Minibinder substitutions against a Bacteroidales NTF2 fold immunity protein

A tryptophan on a strand of the target offers a broad aromatic face to a binder, with a methionine, a leucine and several charged side chains at the same site. The target is an NTF2 fold immunity protein domain-containing protein from Bacteroidales, possibly just one domain of it, and the binder is a 63-residue minibinder. Every structure and effect on binding here comes from computer prediction, and none is measured.

Target sequence: MEDLEIKQEIERTIIAFFTEMNGWEIYCEDIDNNPDLSEKEKTELMKLKISSIFIQFCTSKDRKMGLPNCLSWGLEGSYKYDPSKETITDIERVTKNKFHVYTCIEKGLMKELHCYVCVCKSNKWLIDSKKRKWGDDTKWSNIYL

Starting binder: MSPSKKFKVYRIRSEIKVLQKLLQRIEKIPPKDPEEKEKIKQLIKDVKEWIEFLEKQLAKVMQ

Predicted complex (target, then binder):
Amino acid sequence: MEDLEIKQEIERTIIAFFTEMNGWEIYCEDIDNNPDLSEKEKTELMKLKISSIFIQFCTSKDRKMGLPNCLSWGLEGSYKYDPSKETITDIERVTKNKFHVYTCIEKGLMKELHCYVCVCKSNKWLIDSKKRKWGDDTKWSNIYL
Amino acid sequence: MSPSKKFKVYRIRSEIKVLQKLLQRIEKIPPKDPEEKEKIKQLIKDVKEWIEFLEKQLAKVMQ
Repeated sequence: MEDLEIKQEIERTIIAFFTEMNGWEIYCEDIDNNPDLSEKEKTELMKLKISSIFIQFCTSKDRKMGLPNCLSWGLEGSYKYDPSKETITDIERVTKNKFHVYTCIEKGLMKELHCYVCVCKSNKWLIDSKKRKWGDDTKWSNIYL
Repeated sequence: MSPSKKFKVYRIRSEIKVLQKLLQRIEKIPPKDPEEKEKIKQLIKDVKEWIEFLEKQLAKVMQ
């Protein structure tokens, strides 16, 4: 498969992941506001849905901190994932089975830059990890998905 | 406050702290020319607005 075809598959995967994660954050707001659910029930429902997303899009590794184990979602206006605000700026092959996907979130002139590490497992491109830097910074910091 | 709400507060406060450190770094950049001076001024404004937005969100969560 040519690099262009692989990049197109990775692009679709990243955009689908952003979309599903945005939907999960909205779902969490709805669940959190449901007076008919106990806190235990809310946690179980939120974990069930985020775990399904991670199984579909992410590598299967032990993520003790961050999603899907430690629930965290944004509120309207500050969602962690929003496909209308986070745009792919480059997709770069690193090795045979690894690509970096670079994205940008703009708020005026300030840029929040992400790098998603995507790896090939069993002929499927999956998201393994995420990094962030600000504007013209030279070094990336690891952050949770 | 429920455990999920406590974690939300922790995450918002952590992001504010990250942005405050970023703001301190930007405020120390010496501009090389008037055009860069104006860009740095706008960057400071943008980061302050993000911090203010998150502080409002934190206040809502803590109600």

On the binder's first helix, V18, L19 and L22 rest on that tryptophan, target W134, while F7 and K8 meet the target loop around S72 and W73. The second helix runs from target L109 and M110 to target L75. Substitutions always refer to the binder. Each candidate is made from, and compared with, the current lead, which is initially the starting design.

D46E is worth a look because it is predicted to impair binding. On the second helix, D46 sits against target G108 and hydrogen-bonds to the backbone of target L109. Glutamate keeps both interactions, so the contacts alone don't explain the loss, though its longer side chain may be harder to hold in place.

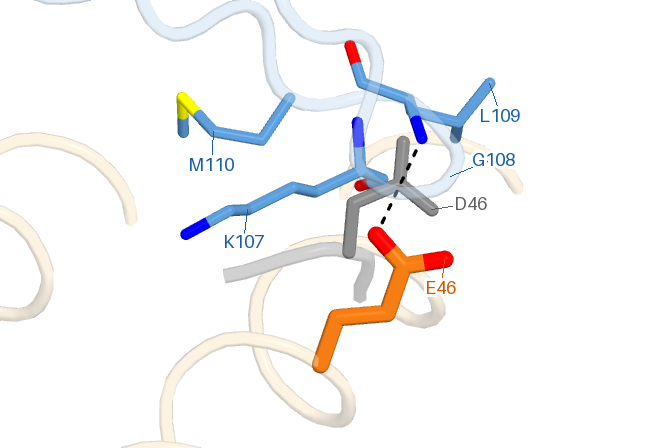
D46E near target G108 and L109, with the old side chain in gray, the new one in orange and target residues in blue. Throughout, dashed lines are the polar contacts of just the one model drawn; some don't hold up in repeat predictions, and the text doesn't count them.

Introducing L22W+K39A sharply lowers predicted affinity. In the lead, L22 touches target M110 and W134, and K39, on the second helix, touches target L109. The candidate has no reliable modelled placement, so its contacts are unknown. Tryptophan may be too bulky here, but the shortened lysine could also be responsible.

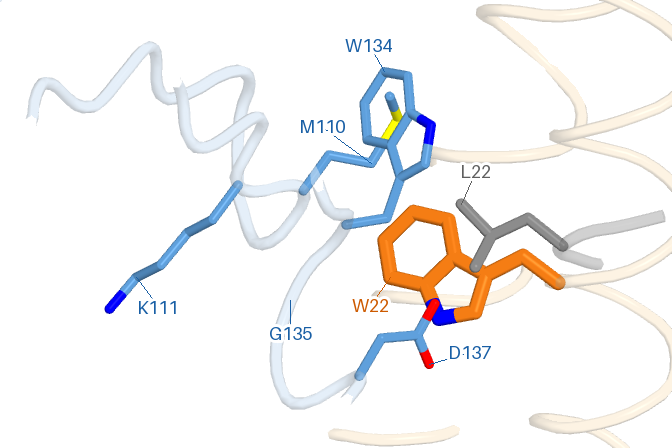
L22W near target M110, W134 and D137.

For R25E, the computed change in binding is a large decrease. R25, on the first helix, forms a salt bridge with target D137, and without it the model cannot place the binder with confidence. The likely reason is that reversing the charge turns an attraction into a repulsion.

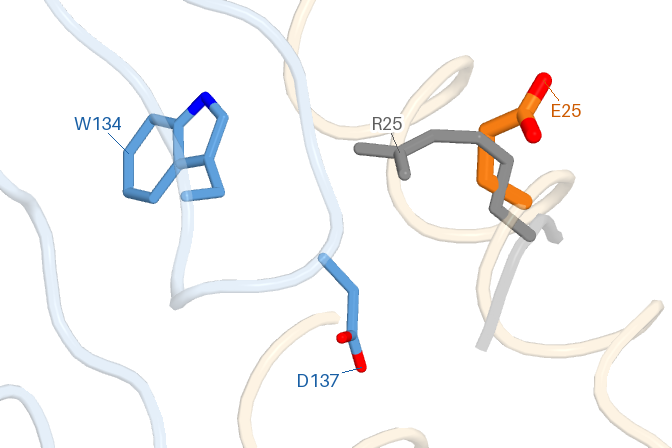
R25E near target W134 and D137.

Looking at E15A+V18L, the predicted verdict is strongly unfavorable. E15 pairs with target R132, despite lying near the similarly charged target E112, and V18 rests on target W134. No dependable complex emerges. Alanine cannot make the salt bridge and leucine may crowd the tryptophan, but the two effects cannot be separated.

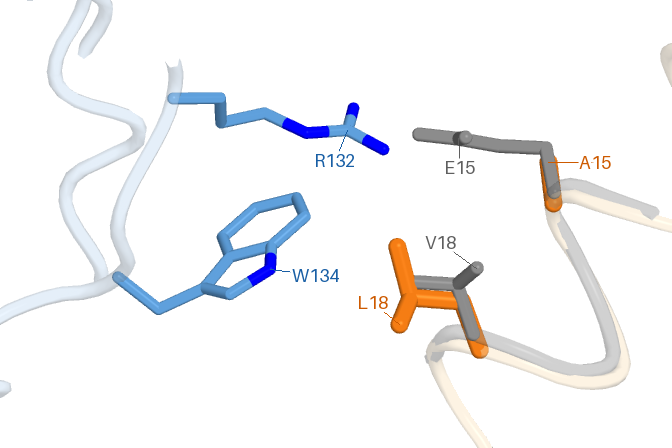
E15A+V18L laid onto the earlier design's pose, near target R132 and W134.

The D46Y variant's modelled affinity sinks far below the current lead's. Its position on the target is too uncertain to read contacts from. A large ring is plausibly a poor substitute for a small carboxylate tucked against the backbone at target G108 and L109.

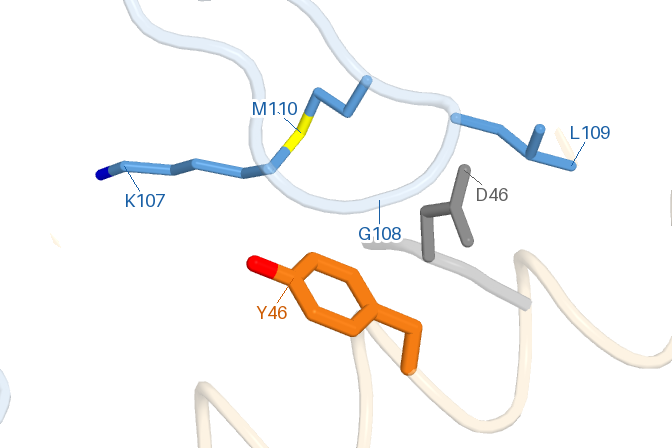
D46Y near target K107, G108, L109 and M110.

The predicted outcome for L43F+V61D, relative to the current lead, is a heavy loss. L43 lies against target L109 and M110, whereas V61, late in the second helix, has no consistent contact. The variant has no trustworthy pose. Phenylalanine may overfill the leucine's space, and aspartate is generally poor in helices, so either could be at fault.

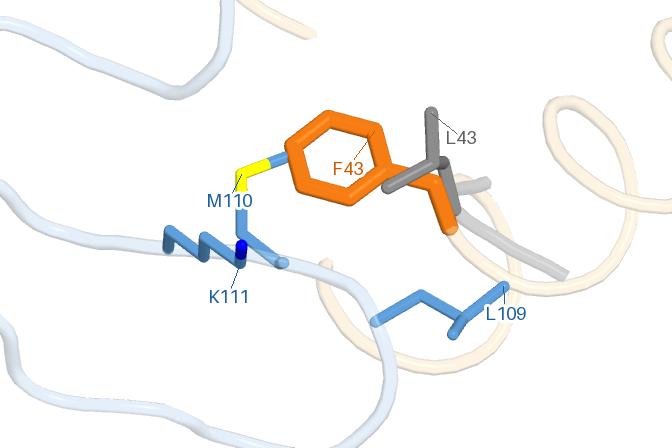
L43F laid onto the earlier design's pose, near target L109, M110 and K111.

K8R is worth a look because it is predicted to improve binding. Lysine only leans on target W73, while arginine also hydrogen-bonds to that residue's backbone. Binder K60 gains contact with target L75 too. Arginine's flat, donor-rich end may help it settle against this loop. K8R is carried forward in the current lead.

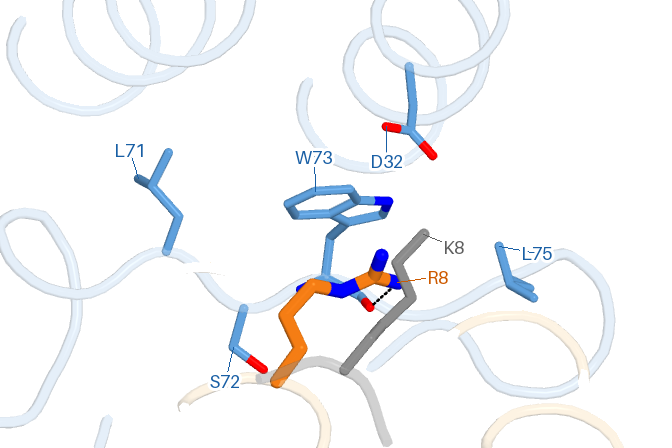
K8R near target S72, W73 and L75.

Introducing D46Y into this lead greatly lowers predicted affinity. This time the contacts can be read: tyrosine makes no lasting contact, forfeiting the aspartate's hold on target G108 and L109, and binder Q42 also leaves target L109. New contacts from binder S4 to target L71 and from binder F7 to target G66 apparently fail to compensate.

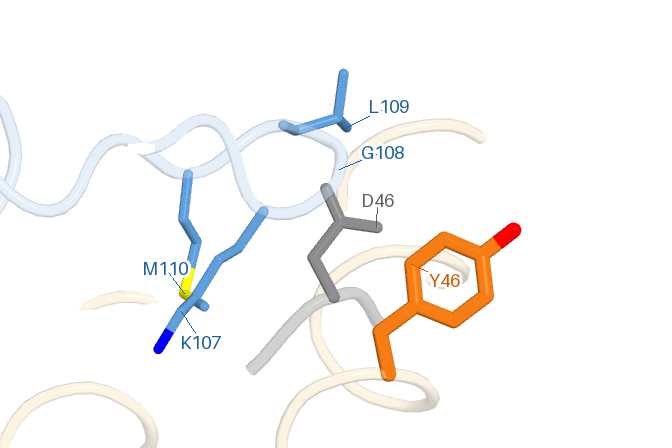
D46Y near target G108 and L109.

For Q42F, the computed change in binding is a steep decrease. Q42, on the second helix, lies against target L109, but phenylalanine only grazes it. Extra hydrophobic surface seems to be of little use if the ring cannot reach its partner, although this small change in contact hardly explains so large a drop.

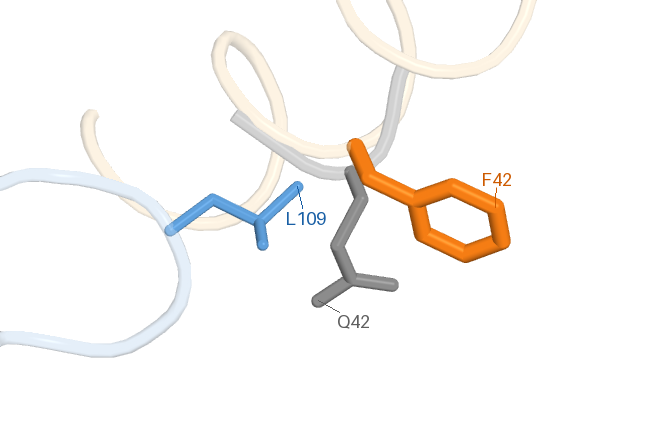
Q42F near target L109.

Looking at R11D, the predicted verdict is favorable. R11, on the first helix, touches target Y144 but puts a positive charge near target K80. Aspartate forms a salt bridge with that lysine and both touches and hydrogen-bonds to target S72. Relieving the repulsion probably outweighs the loss of the Y144 contact and of binder K60's contact with target L75. R11D joins K8R in the current lead.

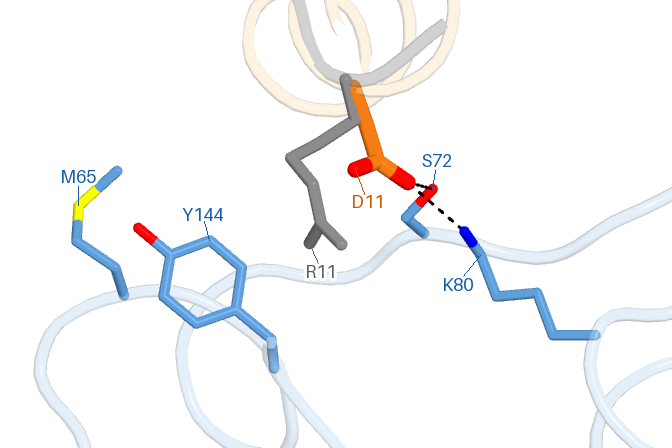
R11D near target S72, K80 and Y144.

The R25L variant's expected affinity falls well below the current lead's. Leucine gives up the salt bridge to target D137 and finds no stable contact in its place. Since a neutral residue fares badly here, as the acidic one does, the attraction itself appears to matter.

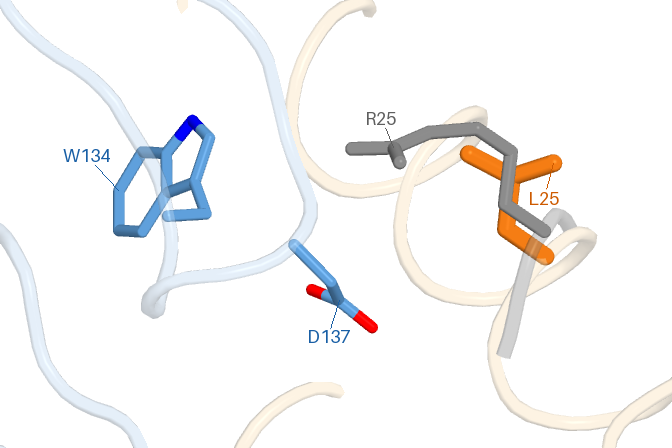
R25L near target W134 and D137.

The modelled outcome for Q42M+F53Y, against the current lead, is a loss. Methionine keeps the contact with target L109. Further along the second helix, F53 covers target G77 and S78, and tyrosine adds a hydrogen bond to S78 but leaves G77. Binder V47 and W50 both lose target M110, while binder L22 gains it. The rearranged packing may cost more than the new bond supplies, though neither substitution is isolated.

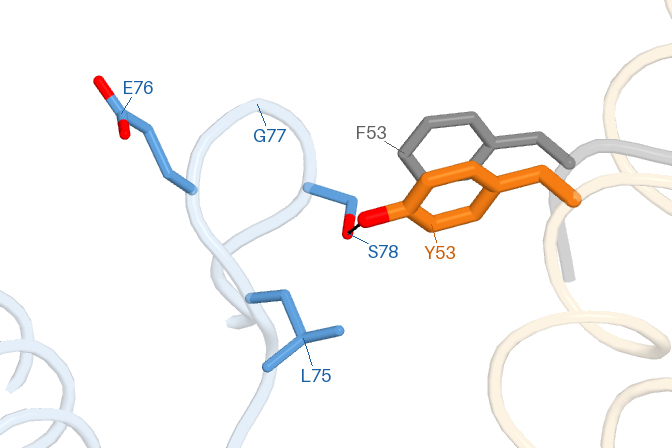
F53Y near target G77 and S78.

R8I is worth a look because it leaves predicted binding about where it is. Isoleucine still contacts target S72 and W73 but cannot make arginine's backbone hydrogen bond. Elsewhere, binder K5 pairs with target D32 and binder Q57 bonds to the backbone of target E76, while binder F7 loses some packing. Arginine's bond therefore looks dispensable when other contacts adjust. The lead keeps R8.

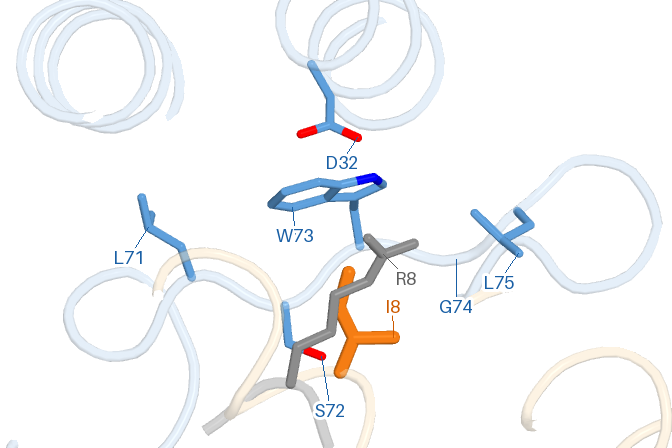
R8I near target D32, S72 and W73.

Introducing L22Q markedly lowers predicted affinity. In this lead L22 rests on target W134. Glutamine keeps that contact, reaches target M110 and hydrogen-bonds to target D137, so the contacts don't account for the result. One possibility is that a polar amide covers this hydrophobic surface less favorably than leucine does.

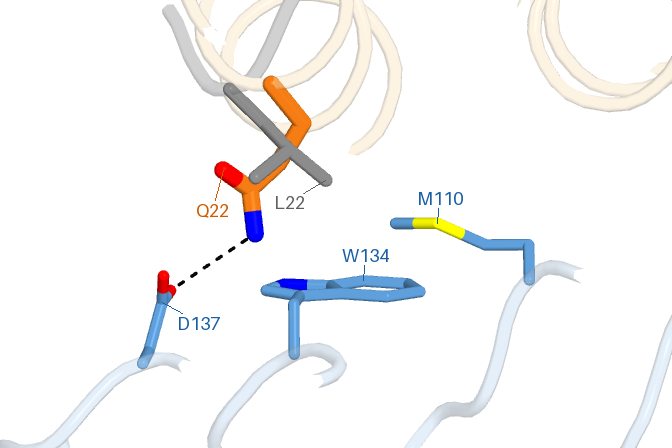
L22Q near target M110, W134 and D137.

For D46L+Q57H, the computed change in binding is a decrease. Leucine only brushes target K107 and G108 and cannot bond to the L109 backbone. On the same helix, histidine keeps Q57's contact with target L75 and adds G74, but drops the hydrogen bond to target S78. Binder R8 also loses its backbone bond, and binder F7 and V47 lose some packing. The missing polar contacts are a plausible cause, with the blame unresolved between the two substitutions.

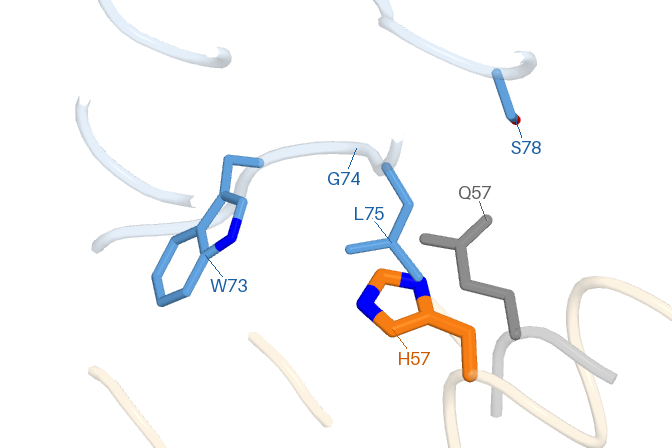
Q57H near target G74, L75 and S78.

Looking at K39R, the predicted verdict is neutral. By now K39 makes only glancing contact with target L109, as does arginine, though binder L22 picks up target M110. Keeping the charge at the edge of the interface seems to change little, and the lead retains K39.

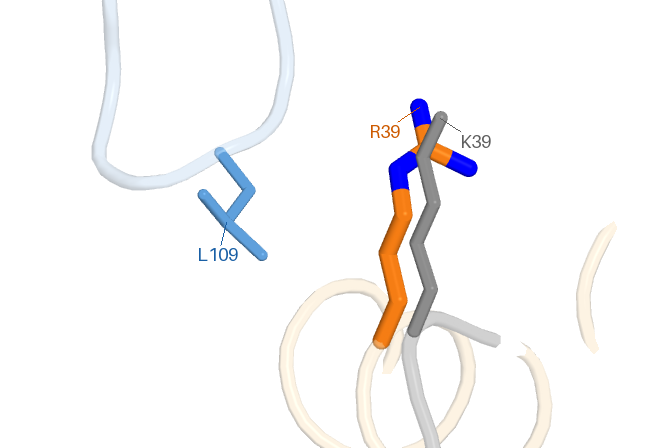
K39R near target L109.

The D46E+Q57E variant's modelled affinity slips below the current lead's. E46 again preserves the contacts with target G108 and L109. E57 stays on target L75 but no longer bonds to target S78, and binder V47 loses target M110. Because D46E alone is unfavorable in the starting design, this says little about Q57E itself.

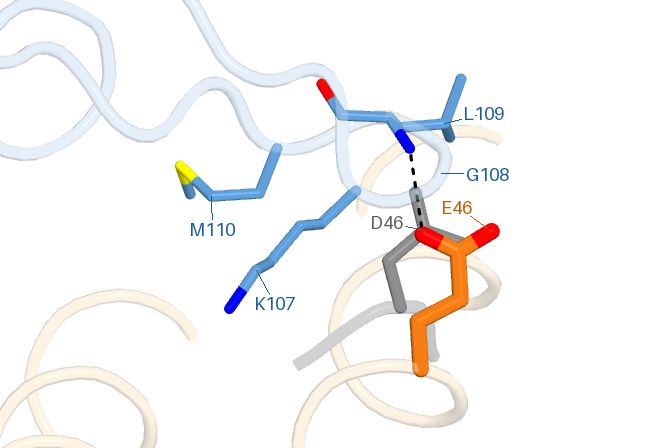
D46E near target K107, G108, L109 and M110.

The predicted outcome for F7N+L22Y, compared with the current lead, is a gain. F7 spreads over target M65, G66, C70, L71 and S72, and asparagine trades that packing for a hydrogen bond to the L71 backbone. Tyrosine takes over leucine's contact with target W134, and may suit it by offering a ring smaller than tryptophan's. Binder S4 now touches target W73, binder Q57 bonds to the target E76 backbone and binder K60 regains target L75, while D11 stops packing against target S72. Neither substitution can take the credit alone, and both are carried forward.

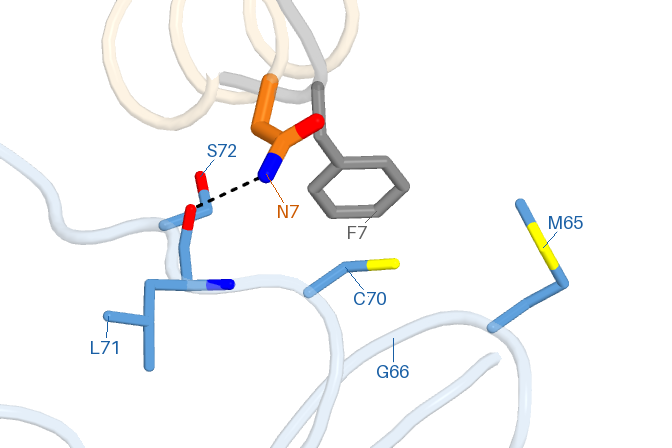
F7N near target M65, G66, C70, L71 and S72.

R8N+D11A is worth a look because it doesn't appreciably move predicted binding. Asparagine retains both the packing and the backbone bond at target W73 and hydrogen-bonds to target S72. Alanine scarcely reaches S72 and loses the salt bridge to target K80, and binder K60 leaves target L75. N8 may be taking over the serine bond from D11, and the earlier gain from R11D may owe much to simply removing a positive charge. The lead is unchanged.

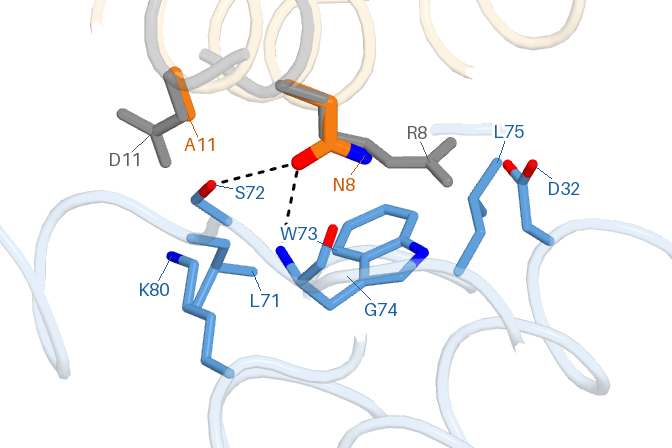
R8N+D11A near target S72, W73 and K80.

The best design overall is F7N+K8R+R11D+L22Y. It is predicted to bind far better than the starting design, with a confidently modelled interface.

Final binder: MSPSKKNRVYDIRSEIKVLQKYLQRIEKIPPKDPEEKEKIKQLIKDVKEWIEFLEKQLAKVMQ

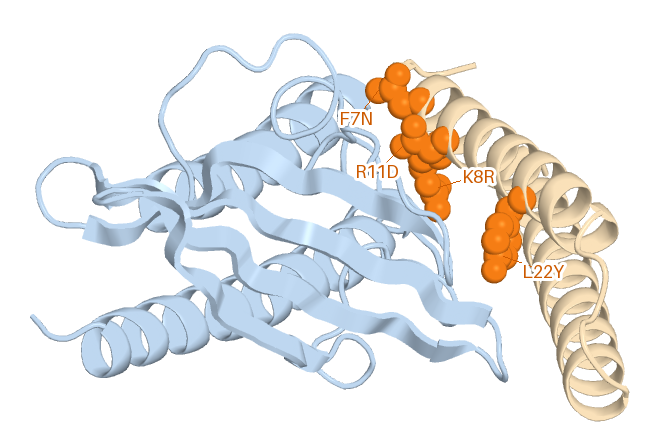
The whole final complex, with the target in pale blue, the binder in pale orange and side chains that differ from the start as orange spheres.

The predictions favor a binder that covers the target's hydrophobic patch with V18, L19 and Y22 on W134, and L43, V47 and W50 on M110. Around that patch, they most clearly favor arginine at binder position 25, facing target D137, and a short aspartate at 46, bonded to the target L109 backbone. E15 opposite target R132, F53 over target G77 and S78, and Q57 at target L75 and S78 are also worth keeping, although they are only changed in pairs.

The target loop from L71 to W73 appears more accommodating. Asparagine at binder position 7 works alongside Y22, and position 8 accepts arginine, isoleucine or, together with A11, asparagine. Position 11 is best kept acidic or small and neutral beside target K80. The predictions argue against a positive charge at 11, losing the positive charge at 25, glutamine at 22, phenylalanine at 42, and longer or bulkier side chains at 46.